User: The target is a GFA family protein from Hyphomicrobiales.

Target sequence: MNQHAHLEGGCQCGAVRYRLTTQPRWVGHCHCRMCQKAHGAPLVSWVAVPSNSVVFTKGLLKYYRSSEKAERGFCPECGTPIACVPASRPGEAPSIDLALATFDDPRTFAPMMHVWCDSAMPWLPINDHLPRFGQGITADDAAE

Starting nanobody, numbered sequentially: EVQLVESGGGLVQAGGSLRLSCVASGINVRESALAWYRQPPGNERDWVATIFFKYKDYADSVKGRFTVSRDNAKNTLYLQMNSLEPEDTATYYCWDQLYPIWGQGTLVTVSS

A model of the two together, with the target as the first chain:
């Protein structure tokens, strides 16, 4: 019951609001260049859930297809980047990543890993003991 | 509810071995970022080892002596501790990064 993180968030201006209906699948730090550019930041922390676990309680995101593999959702009024939707793989349920910093209480989430560390900014050292992947986590990485 | 229950601690002579277990419920260890920490008497809690999918990493002080592993069918995390030294004396804790909860810990005492 009280193991749930605070599960609501939204954009800076309040035009877009969302709520999760389930616990996060993964929470992690992405250092890739696409995330860096999309957010103007050295990394972006993401909360990953099944797509059907997100309810937009106010407003809708506008999407930009940043690659053949991903669309990025942001508030059309204030520009707050909120979502990244990776292309579905065969046999995988659709998922969505929500920017951790757009949750109402982002401190309740604990990131589990760093991905795309090959692109990490050298002036921002990683000093935790979390798993570090040079690129994304592949099906081979998870197959174990 | 997520629970982590450590066991396998005890008294062992220097040079000996122990295997610690951490039985998890409410999470799937296959997909979890899990770690072992230890707290020596009168000291702060120190990181020992991390496992997440194929990724494993160790504190310098235990590399080559300790091995972290898991059994997905038993939903259990292990720490195999070989060539134990008195400095390894500590309460050992299992940790799930996503639900930051600790178990009760299991005491390891290494006599000289």
């Amino acid at each position: 019951m009280n193991q749930h993180a605070h599960l609501e968030g939204g954009c800076q201006c309040g035009a877009v609001r969302y709520r999760l209906t389930t616990q996060p699948r993964w929470v992690g730090h992405c250092h890739c260049r696409m995330c860096q550019k999309a957010h103007g930041a050295p990394l972006v922390s993401w909360v990953a859930v099944p797509s059907n676990s997100v309810v937009f309680t106010k407003g809708l995101l506008k999407y930009y297809r940043s690659s053949e593999k991903a669309e990025r959702g942001f508030c059309p009024e204030c520009g707050t980047p909120i979502a990244c939707v990776p292309a579905s793989r065969p046999g995988e349920a659709p998922s969505i990543d929500l920017a951790l910093a757009t949750f109402d209480d982002p401190r309740t989430f604990a990131p589990m890993m760093h991905v795309w560390c090959d692109s990490a900014m050298p002036w921002l050292p990683i000093n935790d003991h979390l798993p570090r992947f040079g690129q994304g986590i592949t099906a081979d990485d998870a197959a174990e | 509810e997520v629970q982590l229950v450590e066991s396998g601690g005890g008294l062992v002579q220097a040079g000996g071995s122990l295997r610690l277990s951490c039985v998890a419920s409410g999470i799937n260890v296959r997909e979890s970022a899990l770690a072992w920490y230890r707290q020596p008497p009168g000291n702060e809690r120190d990181w020992v080892a991390t496992i997440f999918f194929k990724y494993k990493d160790y504190a310098d002080s235990v590399k080559g002596r300790f091995t972290v592993s898991r059994d997905n069918a038993k939903n259990t995390l292990y720490l195999q501790m070989n060539s134990l030294e008195p400095e390894d004396t500590a309460t050992y804790y299992c940790w799930d990064q996503l639900y930051p909860i600790w178990g009760q810990g299991t005491l390891v005492t290494v006599s000289s």

Model: Every structure and binding outcome here is predicted, not measured.

User: Do F53→R and Y55→M, both in the nanobody's CDR2, weaken binding?

Model: Yes, they are predicted to. In the starting design, our baseline, F53 rests against target W26, I137, D141 and A142, and Y55 against target P131, R132 and F133. The candidate has no reliable pose. Losing both rings may cost nonpolar contact, but their effects can't be separated.

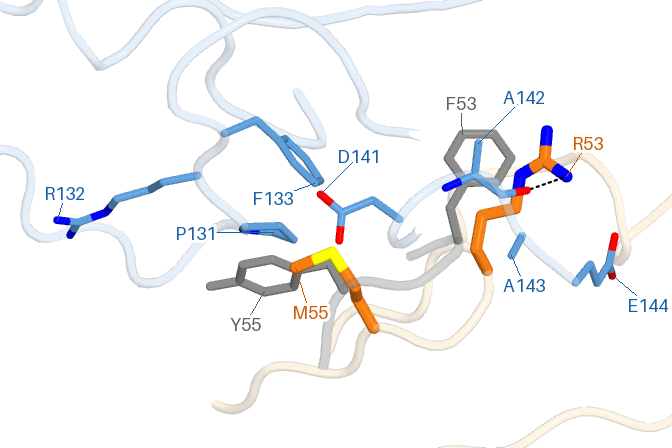
F53→R and Y55→M near target P131, F133 and A142, with old side chains gray, new ones orange and target residues blue. These views use one predicted model apiece and draw its polar contacts as dashes; the discussion ignores those that don't recur across predictions.

User: Is the interaction likely to be reinforced by Y55→I with I101→P in CDR3?

Model: No, likely undermined, and the model cannot place the binder with confidence. Isoleucine lacks Y55's flat face for target P131. I101 only grazes target Q3, but proline could distort the loop.

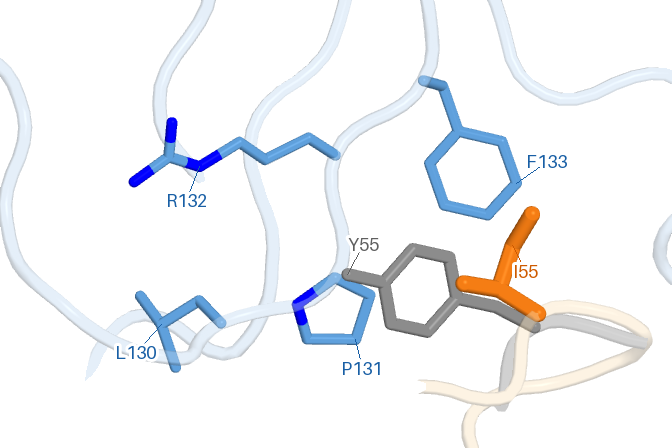
Y55→I near target P131, R132 and F133.

User: How would you tag T50→N in CDR2 with L98→I in CDR3: better, worse or tie?

Model: Worse, by prediction. Baseline T50 hydrogen-bonds to the target's H129 backbone and touches its P131, while L98 leans on target M112. No dependable pose emerges to show which change matters.

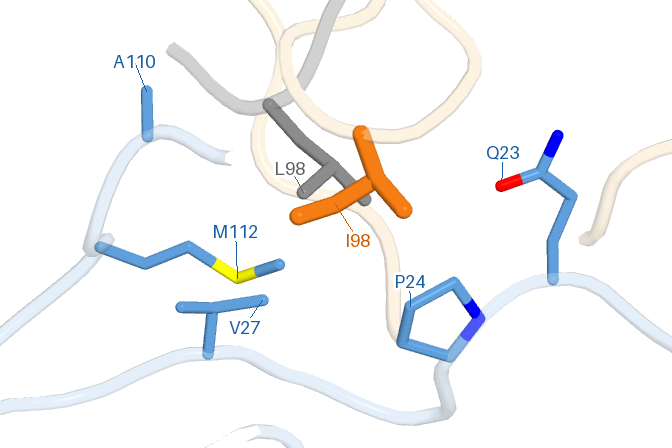
L98→I near target V27, A110 and M112.

User: With A33→F in CDR1 and I101→T, is the binder stronger or weaker?

Model: Weaker, the prediction says, again with an uncertain pose. Little A33 sits against target M112, so a ring may crowd it, though I101→T could contribute. The starting design remains the baseline.

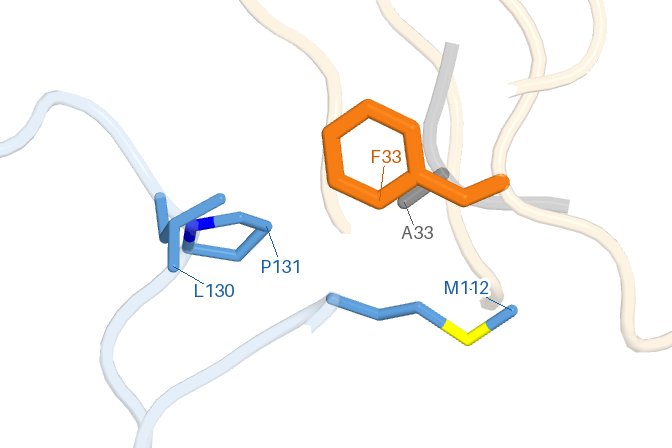
A33→F near target M112, L130 and P131.

User: What do F52→L in CDR2 and P100→Q in CDR3 do to the strength of the complex?

Model: They greatly strengthen it in the model. L52 keeps target M113 and P131 but gives up F52's contacts with M112, F133 and I137, and binder F53 and Y55 shed contacts too. P100 had no lasting partner, whereas Q100 hydrogen-bonds to the target's R107 backbone and touches A110. Binder L98 gains a backbone hydrogen bond with target A110 and, along with Y99, meets target F109. A better-seated CDR3 may outweigh CDR2's losses, though neither change is isolated. This becomes the baseline.

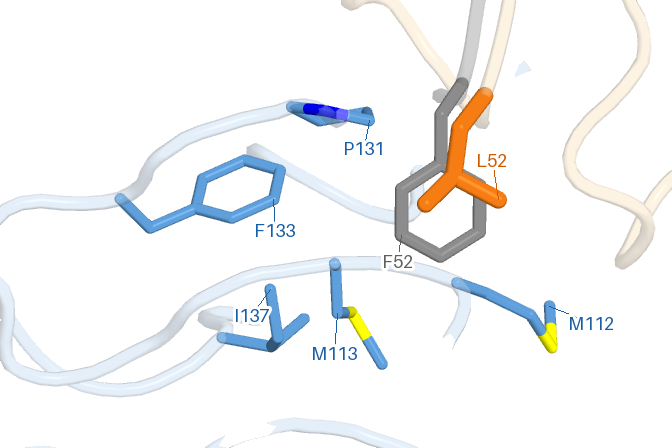
F52→L near target M112, M113, P131 and F133.

User: Is F53→T an upgrade?

Model: No, a large predicted downgrade. T53 keeps the ring's contact with target A142 and adds a hydrogen bond to the D141 backbone, but binder K54 loses its salt bridge with target D140. A small polar residue seems a poor fit here.

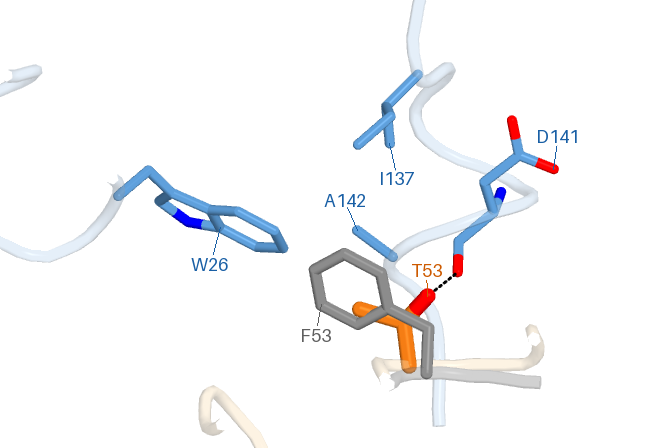
F53→T near target W26, D141 and A142.

User: Do E31→T in CDR1, with F53→L and D57→K in CDR2, weaken binding?

Model: No, they strengthen predicted binding. L53 covers target D141 as well as A142, where F53 reached only A142. Position 31 just brushes target M112 either way, and 57 has no consistent contact. Leucine's fit is the likeliest explanation, though the charge changes may matter. All three enter the baseline.

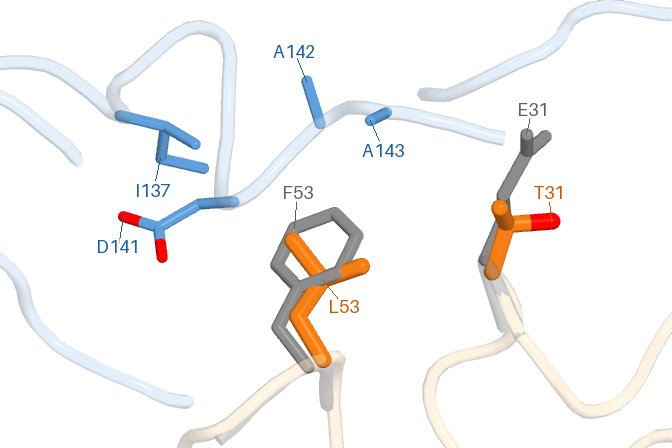
F53→L and E31→T, with target I137, D141 and A142.

User: Are Y55→S, Q97→G and L98→M likely to reinforce the interaction?

Model: No, likely undermined badly, with no trustworthy pose. Baseline Y55 lies on target P131. Q97, in CDR3, hydrogen-bonds to the target's P111 backbone and touches L130, while L98 nestles among target V27, F109 and M112. Disturbing both loops may remove too much support.

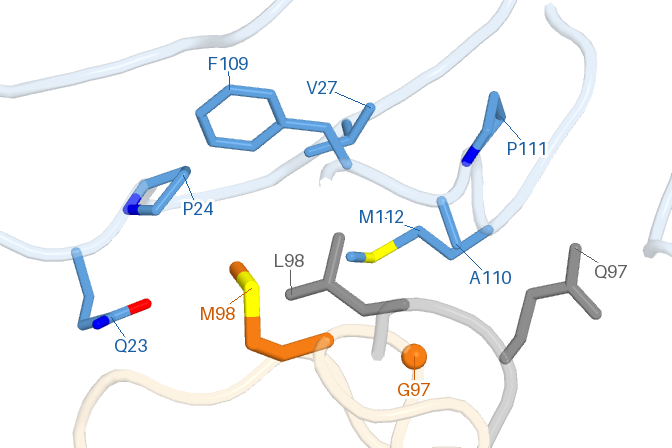
L98→M and Q97→G near target V27, F109, P111 and M112.

User: Better, worse or tie for Y99→F in CDR3?

Model: Better, as modelled. Dropping the hydroxyl costs a hydrogen bond to target Q23, but the ring stays on F109. Binder L98 now reaches target R25, and Q100 gains a hydrogen bond to the target's T108 backbone, suggesting the loop settles more snugly. F99 joins the baseline.

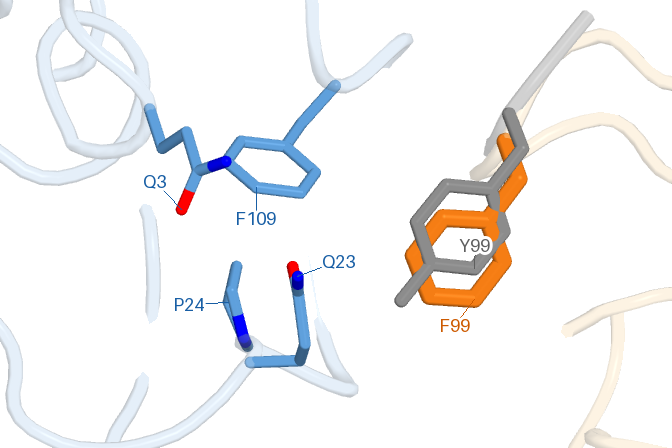
Y99→F near target Q23, P24 and F109.

User: Would T31→Y with L53→W make a stronger or weaker binder?

Model: Weaker, by prediction. Y31 hydrogen-bonds to target R25, where T31 had only glancing contacts, and W53 adds target W26, F133 and I137. But binder T50 leaves target P131, L52 leaves W26, and K54 loses its backbone hydrogen bond with D141. The added bulk may displace CDR2.

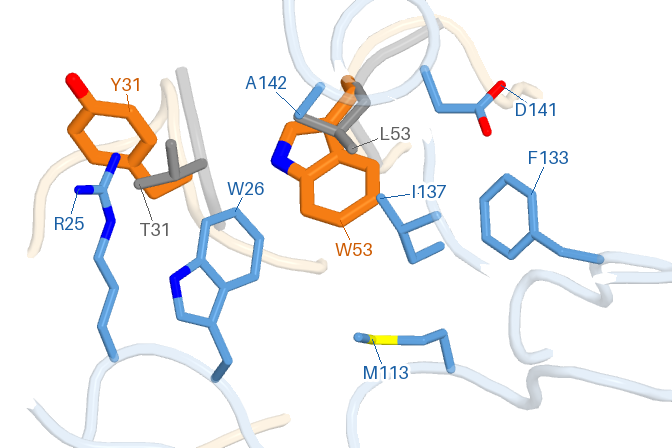
L53→W and T31→Y near target R25, W26, F133 and I137.

User: What do L98→M and Q100→K do to the complex?

Model: They weaken it sharply in the prediction. M98 trades target R25 for P24 and W26. K100 keeps the hydrogen bond to the target's R107 backbone but not T108, and binder T50 loses its bond to target H129. Lysine may be a poor substitute for glutamine's amide, although methionine could share the blame.

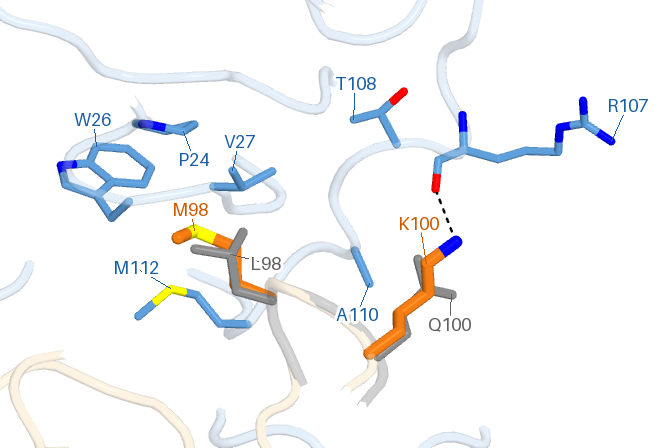
L98→M and Q100→K near target P24, W26, R107 and T108.

User: Is L53→F an upgrade?

Model: No, a predicted downgrade. The ring touches target D141 and A142 just as leucine does, but K54's backbone bond to target D141 disappears, as do L52's contact with target W26 and L98's with R25. This lone reversal favors leucine, apparently because it lets other residues sit well.

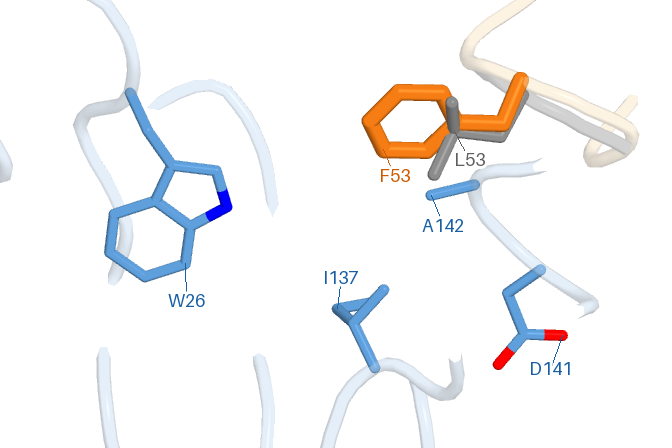
L53→F near target W26, D141 and A142.

User: Does L98→V weaken binding?

Model: Yes, greatly, the model says. V98 keeps target M112 and the backbone bond with A110 but loses R25, V27 and F109, probably because it is too short. Binder L52 also shifts from target W26 to M112.

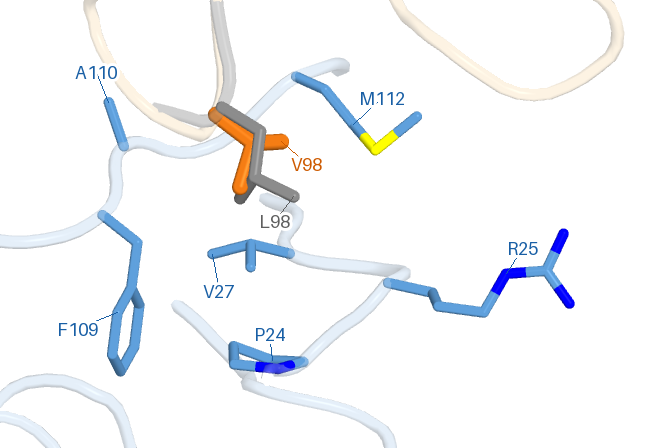
L98→V near target R25, V27, F109 and M112.

User: Is L98→F likely to reinforce the interaction?

Model: No, likely undermined by a wide margin. F98 retains target V27 and M112 but loses R25, F109 and the A110 backbone bond. Binder F99 comes off target F109, and Q100 loses its bonds to R107 and T108. The ring seems to pry CDR3 away.

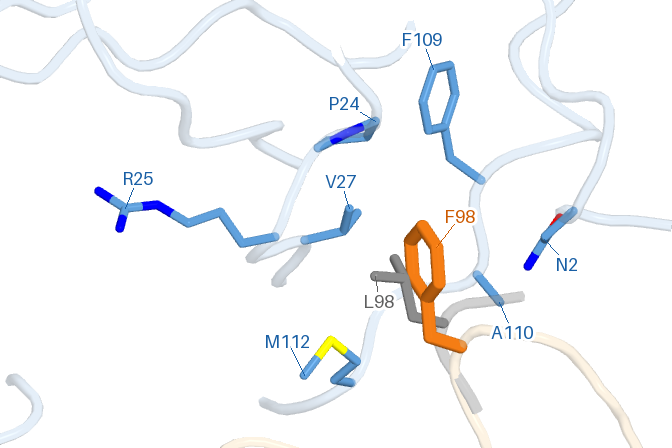
L98→F near target V27, F109, A110 and M112.

User: How would you tag R30→K in CDR1 with L52→W and L53→F?

Model: Worse, as computed. K30 settles against target E144, which R30 only skimmed. W52 adds target M112, F133 and I137, and F53 swaps target D141 for W26. Binder T50 loses target P131, and K54 its backbone bond with D141. Since L53→F is unfavorable alone, tryptophan's own effect is unclear.

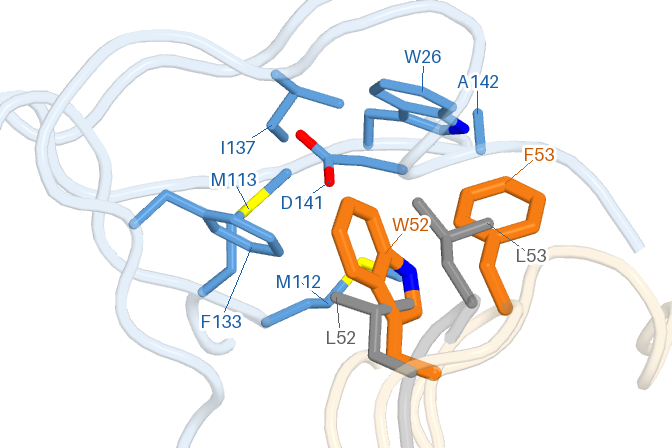
L52→W and L53→F near target W26, M112, F133 and A142.

User: With K54→E and Y55→G in CDR2, is the binder stronger or weaker?

Model: Predicted to be much weaker, with no convincing pose. Baseline K54 forms a salt bridge with target D140, hydrogen-bonds to the D140 and D141 backbone, and touches A143. Glutamate would plausibly be repelled by those aspartates, while glycine removes the ring on target P131.

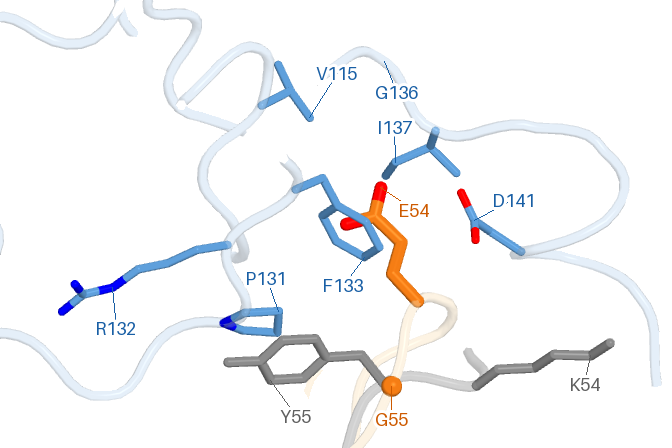
K54→E and Y55→G laid onto the baseline's pose, near target P131, F133 and D141.

User: Which design comes out best, and what does this target want?

Model: The best carries E31→T, F52→L, F53→L, D57→K, Y99→F and P100→Q. It has a confidently modelled interface and is predicted to bind far better than the start.

Final sequence: EVQLVESGGGLVQAGGSLRLSCVASGINVRTSALAWYRQPPGNERDWVATILLKYKKYADSVKGRFTVSRDNAKNTLYLQMNSLEPEDTATYYCWDQLFQIWGQGTLVTVSS

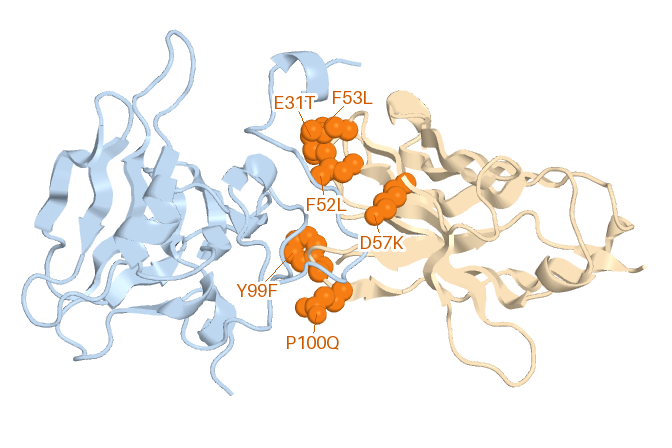
The final complex, with the target pale blue, the binder pale orange and changed side chains as orange spheres.

The predictions favor a CDR3 that follows the target backbone from R107 to P111, with glutamines at 97 and 100 for hydrogen bonds, leucine at 98 against target V27, F109 and M112, and phenylalanine at 99 on target F109.

In CDR2, they favor leucine at 53, by the target's D141–A142 helix, and less certainly at 52. They also support keeping T50 by target H129, positive K54 by target D140 and aromatic Y55 on target P131, though these were only changed in combination. T31 and K57 have no demonstrated benefit, and K57 lies near the like-charged target R132.

They disfavor shortening or enlarging L98, and putting threonine or a ring at 53. Extra side-chain contacts seem a poor trade when they cost backbone hydrogen bonds nearby.